Mutating a nanobody against a DUF503 domain-containing protein

The target is a DUF503 domain-containing protein from Bacillota, with this sequence: MYIAAIRALLKLTDRGTLKDKRRVVKGFLAEMERECRVSATETGWQDSTAFFEAGLCKATSDHRVAERVIDHVSRRIYEDPRFCYVELRTEIIPMG

The starting nanobody, numbered sequentially rather than by an antibody scheme, is: QVQLVESGGGLVQAGGSLRLSCAASGRSISDGNSGWFRQAPGKEREFVAVVVSRAGAVDYAHSVKGRFTISRDNAKNTVYLQMNSLKPEDTAVYYCAVKIYYRVVDSEYYWGQGTQVTVSS

Here is the predicted structure of the unmutated complex.
């Protein structure tokens, strides 16, 4: 078993209030879960109006499937106009 | 095992300057995220400034942009906040926060005890 893991540090293009940011973050996490079928949660900078960190992961049976998950998620994040700064760190974790 | 020690707070007149320091020990902060937060009496804690990643991208709260500068000295394992043109509304306890990564999805937050900044009119 392999876990595809992604840490995303993201800066919003359009900066509003903290409430506005939290709405964007909630929508992004839900979209990732629905469209990429990954587990997604906010993991840092919850009090920043511009930055947030998200953790995303998916369990896979095959290393190549984990690579494709990472590529797919990464492309969707890089193409998202809501973010003007994107830093991704990725790992494929063998679990047995 | 990571300790953060803030210093540089104090009493200053409006228009003055202070430089806050946050010295970290135990682990390097160079690959992590470091920031400053503040809390005035009776108010929620608010974001002030952050420096992120090894590349050192920075961001600021709107209320301090142009007046405050965050920087990081990796050799001294220390993050700084230069505060210029201080206003009475900047009066607060300032907290240093650092997020240290062990793996892509393995990290811990560390907070300092805070340093008081008081700006008199």
């Amino acid at each position: 078993m392999y876990i595809a893991a992604i840490r995303a540090l993201l800066k919003l293009t359009d900066r509003g209030t903290l409430k506005d940011k939290r709405r964007v973050v909630k929508g992004f996490l839900a979209e990732m879960e629905r469209e990429c079928r990954v587990s997604a949660t906010e993991t840092g900078w919850q009090d920043s109006t511009a930055f947030f960190e998200a953790g995303l992961c998916k369990a896979t049976s095959d290393h190549r499937v984990a690579e494709r998950v990472i590529d797919h998620v990464s492309r969707r994040i890089y193409e998202d106009p809501r973010f003007c700064y994107v830093e991704l760190r990725t790992e494929i974790i063998p679990m047995g | 095992q990571v300790q953060l020690v803030e210093s540089g707070g104090g009493l200053v007149q409006a228009g003055g300057s202070l430089r806050l320091s946050c010295a970290a020990s135990g682990r390097s902060i160079s690959d992590g995220n470091s920031g400053w937060f503040r809390q005035a009496p009776g108010k929620e804690r608010e974001f002030v400034a952050v420096v992120v990643s090894r590349a050192g991208a920075v961001d600021y709260a709107h209320s301090v942009k142009g007046r405050f500068t965050i920087s990081r000295d990796n050799a001294k394992n220390t993050v700084y906040l230069q505060m210029n043109s201080l206003k009475p509304e900047d009066t607060a306890v300032y907290y240093c926060a650092v997020k240290i990564y062990y793996r892509v999805v393995d990290s811990e937050y560390y907070w300092g005890q805070g340093t008081q900044v008081t700006v008199s009119s």

All structures and binding effects described here are computed predictions, not measurements.

If Tyr101Phe, Val105Ala and Tyr109Ser are introduced into the binder, binding is predicted to weaken, and the starting design remains the running best. All three sit in CDR3. Originally, Tyr101 hydrogen-bonds to target Glu53, Val105 grazes target Ala5, and Tyr109 hydrogen-bonds to the backbone of target Trp45. The variant cannot be placed reliably on the target, and this trial alone cannot say which mutation matters.

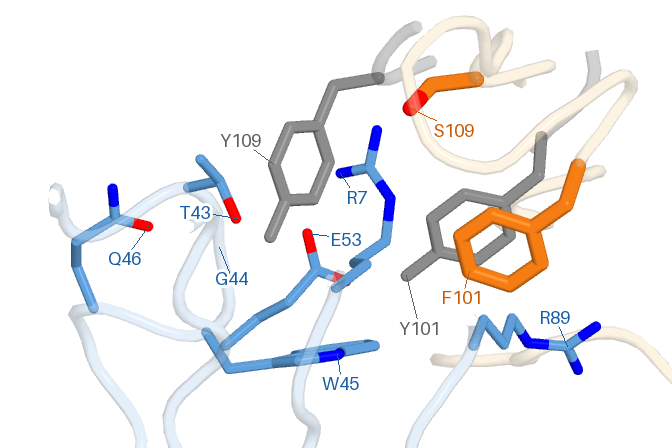
Tyr101Phe and Tyr109Ser near target Arg7, Trp45 and Glu53, with old side chains gray, new ones orange and target residues blue. Dashes in these pictures mark polar contacts in a single prediction; a bond that most other predictions lack is treated as absent in the text.

After Arg103Lys, the binder is predicted to bind more loosely, so the mutation is dropped. Arg103, in CDR3, forms a salt bridge with target Glu91 and a backbone hydrogen bond to target Arg7. Lysine keeps the charge, yet the variant's position is uncertain. Arginine's longer reach and broad guanidinium group may therefore matter too.

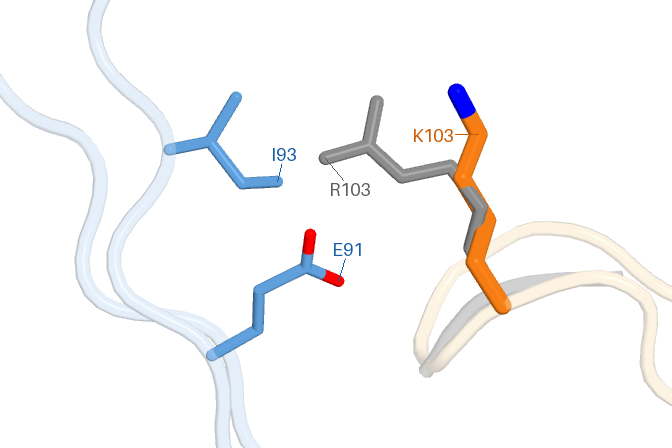
Arg103Lys with target Glu91 and Ile93.

Ser34Asn pushes predicted binding neither up nor down, and the running best stands. In this CDR1 position, serine and asparagine both only brush target Trp45. Binder Phe37 loses its contact with target Asp47, at no apparent cost.

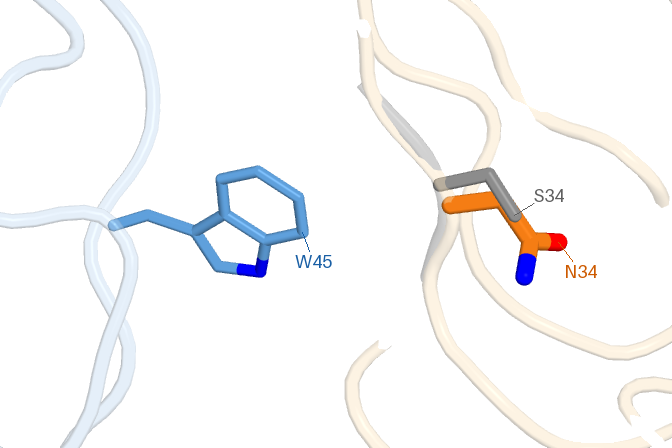
Ser34Asn with target Trp45.

The next trial assesses Tyr101Phe alone; the variant is predicted to bind less strongly than the running best and is set aside. Tyr101 lies against target Arg7 and Glu53 and hydrogen-bonds to the latter. Phenylalanine keeps the ring but lacks the hydroxyl, and no dependable complex emerges, which suggests that the hydrogen bond matters.

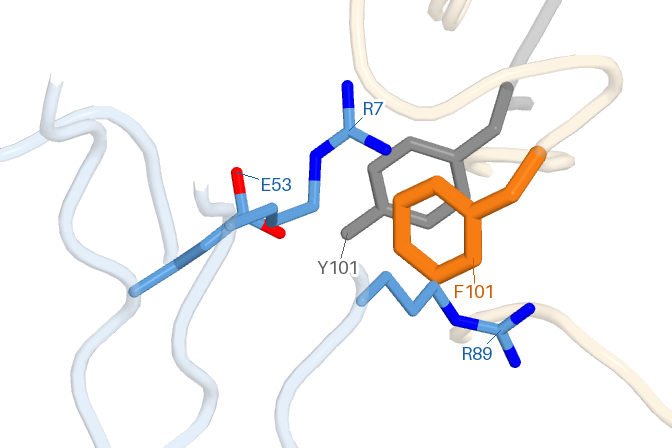
Tyr101Phe with target Arg7, Glu53 and Arg89.

Relative to the running best, Ser53Asp with Asp59Phe makes a poorer predicted binder, and neither is kept. In CDR2, Ser53 skims target Tyr85 and Glu87, while Asp59 forms salt bridges with target Lys11 and Arg15. The variant has no trustworthy placement. Phenylalanine cannot form those bridges, and the new aspartate could repel Glu87, so either might be responsible.

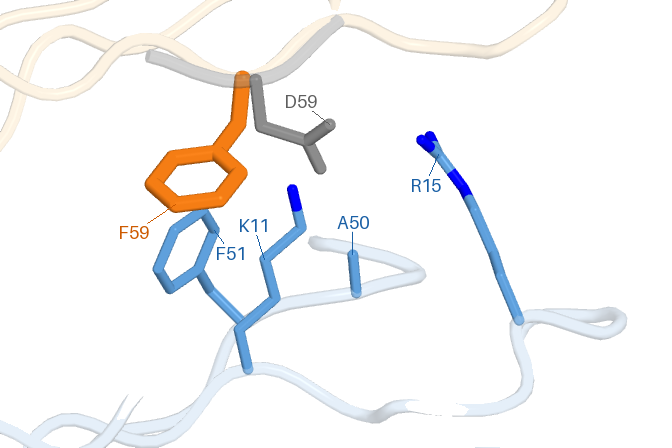
Asp59Phe, laid onto the earlier design's pose, with target Lys11, Arg15 and Phe51.

If Ser34Asn and Ala57Leu are introduced, binding is expected to improve, and this variant becomes the running best. Asn34 again only brushes target Trp45. In CDR2, Ala57 touches target Tyr85, whereas the longer leucine also reaches target Phe51. Nearby, binder Asp59 trades its salt bridge with target Lys11 for a hydrogen bond to target Ser48. Since Ser34Asn alone changes little, the gain probably comes from leucine covering more of this aromatic surface.

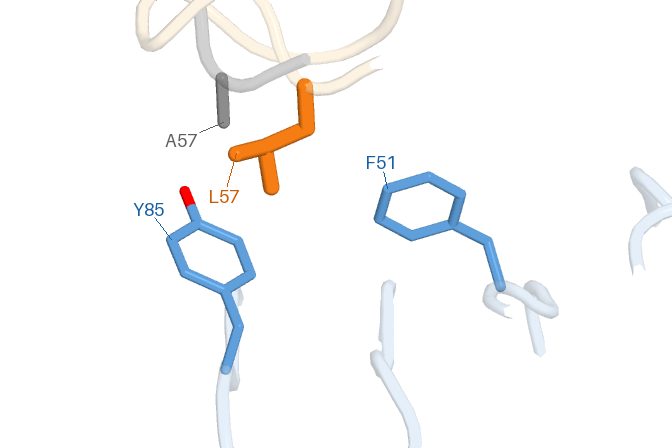
Ala57Leu with target Phe51 and Tyr85.

After Asn33Phe, Arg103Ser and Val104Thr, the binder is predicted to bind much more loosely, and all three are discarded. Asn33, in CDR1, rests on target Trp45, and Arg103 pairs with target Glu91. Val104, in CDR3, nestles between target strand residues Ala5 to Arg7 and Arg89 to Glu91, making backbone hydrogen bonds to Arg7 and Glu91. The variant cannot be positioned with confidence. Losing the salt bridge and putting a hydroxyl into a snug site are both plausible causes, though the mutations are not separated.

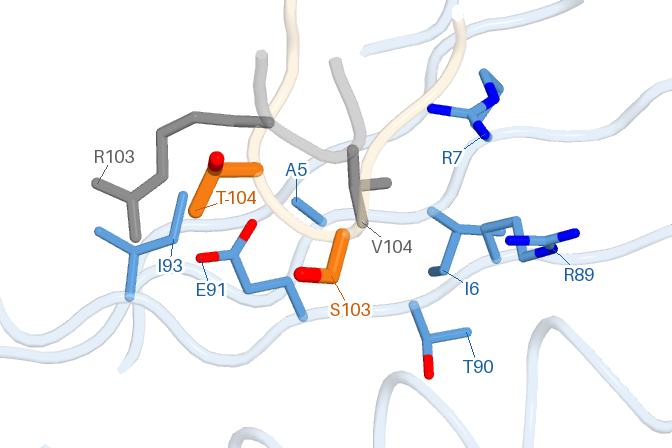
Val104Thr and Arg103Ser, laid onto the earlier design's pose, with target Ala5 to Arg7, Arg89 to Glu91 and Ile93.

Together, Val52Thr and Val58Trp push predicted binding sharply downward, leaving the running best unchanged. In CDR2, Val52 sits against target Leu9, Trp45 and Phe51, while Val58 just grazes Phe51. No reliable complex is found. Threonine may be too polar for that hydrophobic patch, or tryptophan too bulky for its position.

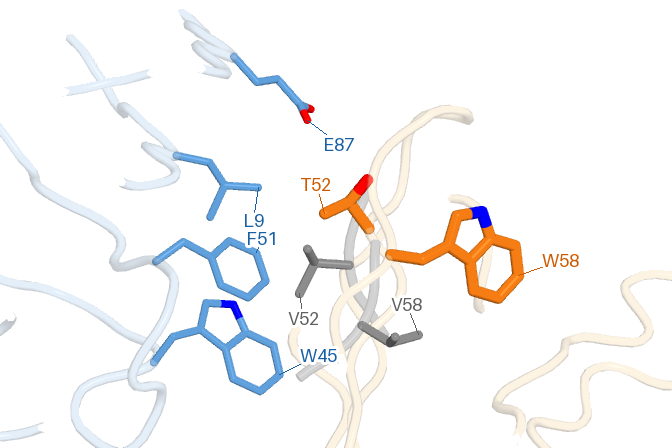
Val52Thr and Val58Trp with target Leu9, Trp45, Phe51 and Glu87.

The variant carrying Val52Ala, Ser53Gly and Asp106Glu is predicted to bind more strongly than the running best, and replaces it. Ala52 keeps valine's hydrophobic partners. Gly53 gives up a hydrogen bond that serine makes to target Glu87 in the previous design, and CDR3 position 106 has no steady contact either way. Elsewhere, binder Arg54 gains a backbone hydrogen bond to target Glu87, binder Asp31 a salt bridge with target Arg89, and binder Asn33 a hydrogen bond to target Glu53. Smaller side chains may let CDR2 settle closer, but no single mutation can be credited.

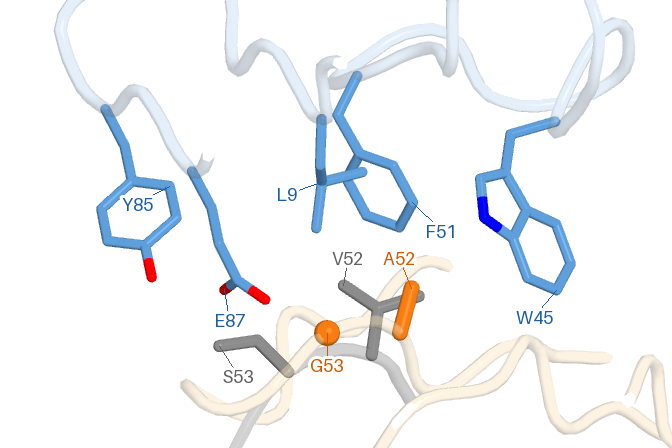
Val52Ala and Ser53Gly with target Leu9, Trp45, Phe51 and Glu87.

Relative to the running best, Val105Leu makes a far better predicted binder and is carried forward. Valine at this CDR3 position contacts only target Ala5, while leucine also reaches target Arg7 and Gly55. Alanine and glycine leave room above the face of a sheet, and the longer hydrophobic side chain appears to fill it.

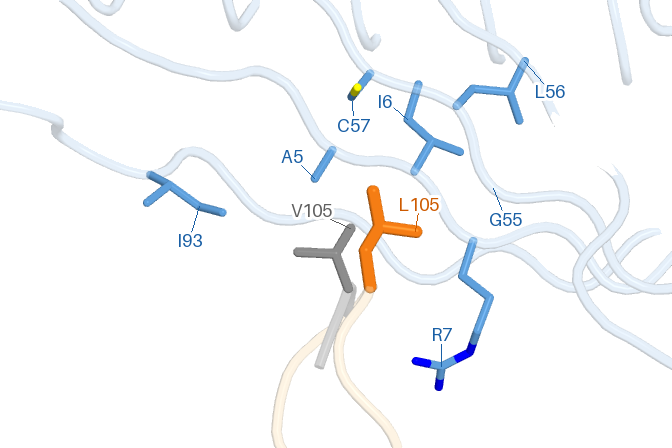
Val105Leu with target Ala5, Arg7 and Gly55.

If Arg103Val is introduced, binding is predicted to weaken greatly, so arginine stays. Arg103 forms its salt bridge with target Glu91 and lies against target Ile93, whereas valine makes only glancing contact with target Arg7 and Glu91. Taken with the lysine result, this suggests that the position needs both positive charge and arginine's reach or shape.

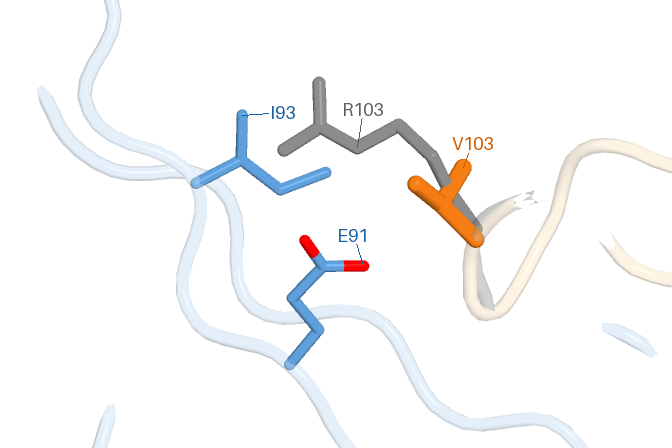
Arg103Val with target Glu91 and Ile93.

After Gly53Leu, the binder is expected to bind more loosely, and glycine is retained. Gly53 lightly touches target Leu9 and Glu87, but leucine finds no steady partner. Binder Arg54 loses its backbone hydrogen bond to Glu87, binder Ala52 loses Leu9, and binder Arg103 loses target Ile93. The added bulk seems to displace the loop without contributing anything.

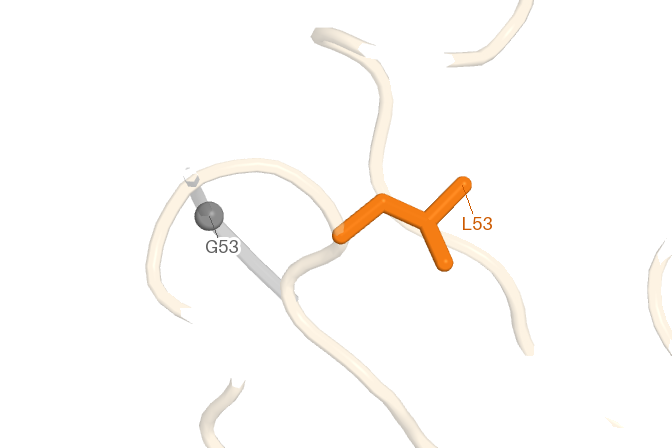
Gly53Leu, with the old binder laid onto the new pose and no target residue close enough to draw.

In combination, Asp31Thr, Gly35Asp and Val58Thr push predicted binding upward, giving a new running best. In CDR1, Thr31 gives up aspartate's salt bridge with target Arg89, while Asp35 meets target Trp45 where glycine has no steady contact. Thr58, like valine, only skims target Phe51, and binder Ala52 loses touch with target Leu9. The Trp45 contact may help, but the contacts do not clearly explain the gain. The Arg89 bridge, at least, appears dispensable.

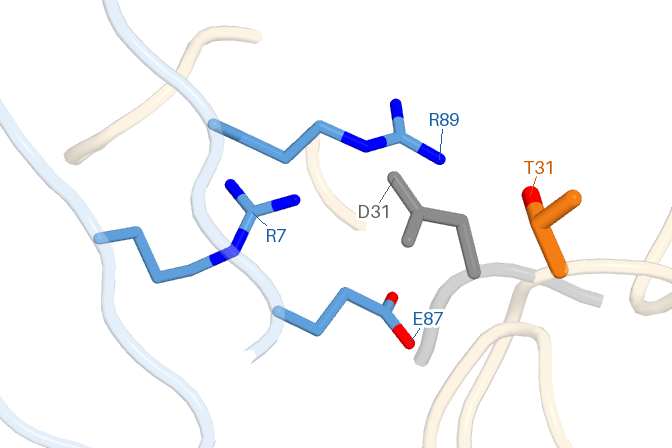
Asp31Thr with target Arg7, Glu87 and Arg89.

The Tyr101Glu variant is predicted to bind far less strongly than the running best and is dropped. Its placement on the target is uncertain. Glutamate removes the ring that lies against target Arg7 and puts a negative charge where tyrosine hydrogen-bonds to target Glu53. Lost packing and charge repulsion could both contribute.

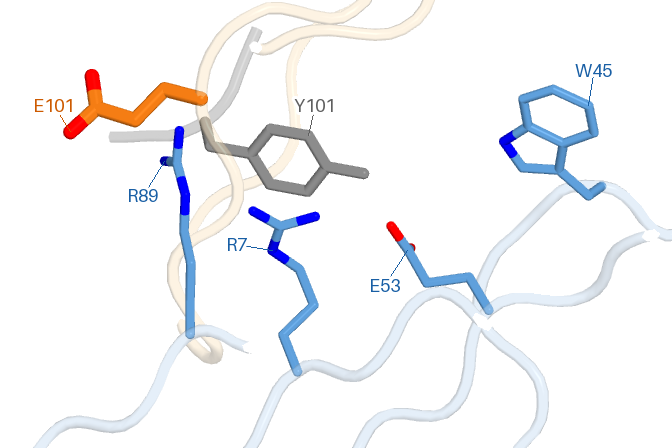
Tyr101Glu with target Arg7, Trp45, Glu53 and Arg89.

Relative to the running best, Leu105Phe makes a much poorer predicted binder, so leucine stays. Phenylalanine keeps target Ala5 and Gly55 and adds Ile6 and Cys57, but loses Arg7. Binder Arg103 also stops packing against target Glu91 and Ile93, and binder Phe47 leaves target Asp47. The rigid ring probably overfills a space that valine underfills, shifting other parts of the interface.

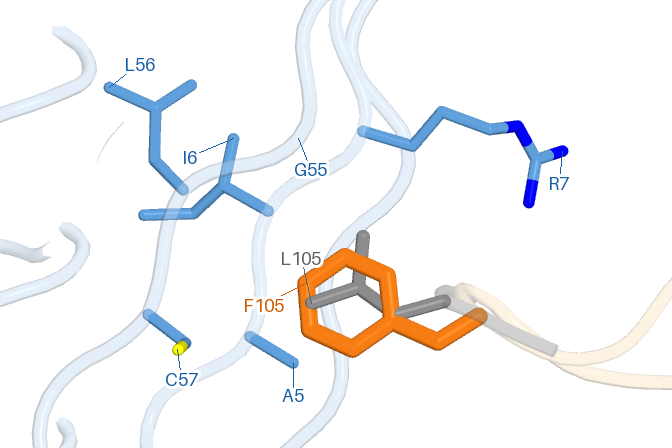
Leu105Phe with target Ala5, Ile6, Arg7, Gly55 and Cys57.

If Gly53Arg, Tyr101Arg and Val104His are introduced, binding is expected to fall steeply, and none is kept. The variant yields no credible complex. It adds bulk beside target Leu9 and Glu87, replaces the tyrosine bonded to target Glu53, and puts a polar ring into valine's close-fitting site by target Ala5 to Arg7. Any of these could account for the loss.

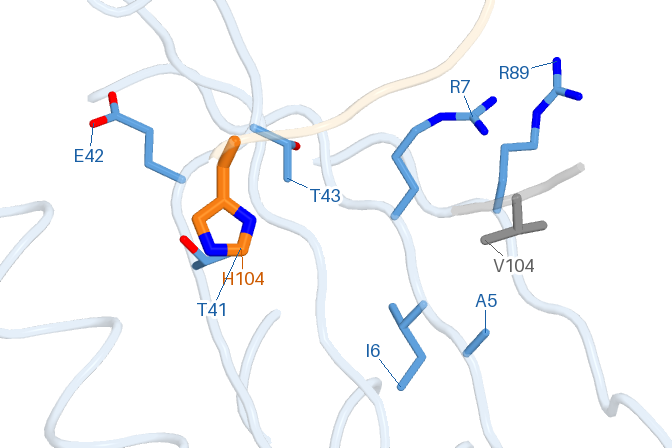
Val104His, laid onto the earlier design's pose, with target Ala5, Ile6, Arg7 and Arg89.

After Asp59Val, the binder is predicted to bind far more loosely, and aspartate is retained. In the running best, Asp59 forms a salt bridge with target Arg15, touches target Phe51, and hydrogen-bonds to target Ser48 and the backbone of Thr49 and Ala50. Valine's side chain can make none of these polar bonds, which probably explains why the variant cannot be placed securely.

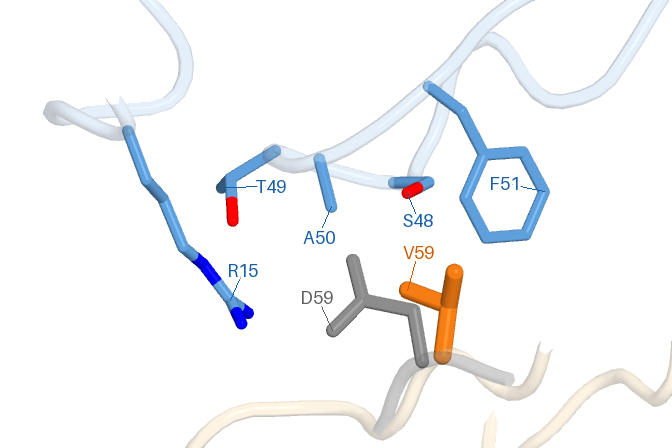
Asp59Val, laid onto the earlier design's pose, with target Arg15, Ser48, Thr49, Ala50 and Phe51.

Gly53Arg on its own pushes predicted binding far downward, and the running best stands. Arginine gains a salt bridge with target Glu87, which glycine only brushes, but it also approaches the like-charged target Arg89. Binder Val50 and Ala52 lose target Phe51, and binder Arg54 loses its backbone hydrogen bond to Glu87. As with leucine, a large side chain here seems to disturb CDR2, and a new salt bridge does not compensate.

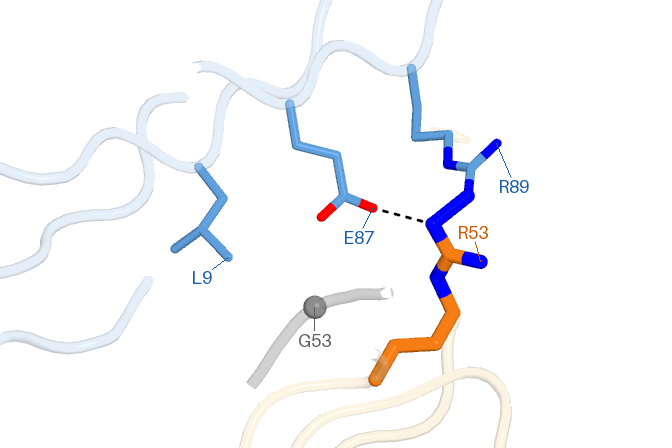
Gly53Arg with target Leu9, Glu87 and Arg89.

The overall best design carries Asp31Thr, Ser34Asn, Gly35Asp, Val52Ala, Ser53Gly, Ala57Leu, Val58Thr, Val105Leu and Asp106Glu. It is predicted to bind far better than the starting design, with a confidently modelled interface, and its sequence is: QVQLVESGGGLVQAGGSLRLSCAASGRSISTGNNDWFRQAPGKEREFVAVVAGRAGLTDYAHSVKGRFTISRDNAKNTVYLQMNSLKPEDTAVYYCAVKIYYRVLESEYYWGQGTQVTVSS

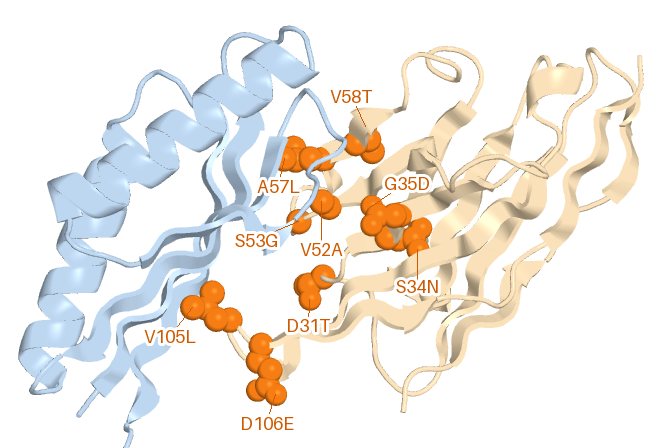
The whole final complex, with the target pale blue, the binder pale orange and side chains that differ from the start as orange spheres.

The predictions favor a binder whose CDR3 fits closely against the target's strands. Val104 lies between the Ala5 to Arg7 and Arg89 to Glu91 stretches, though it is never varied alone. Position 105 does best with leucine over target Ala5, Arg7 and Gly55, ahead of both valine and phenylalanine. Position 101 favors tyrosine, with its ring against target Arg7 and its hydroxyl available to target Glu53, and position 103 favors arginine for target Glu91.

In CDR2, the predictions favor modest hydrophobic side chains, Val50, Ala52 and Leu57, over the patch formed by target Leu9, Trp45, Phe51 and Tyr85. They also favor glycine at 53, and aspartate at 59 to engage target Arg15 and the Ser48 to Ala50 loop. The changes to avoid are bulk at 53, an aromatic ring at 105, and replacements that give up the polar bonds at 59, 101 or 103, even ones as conservative as phenylalanine for tyrosine or lysine for arginine.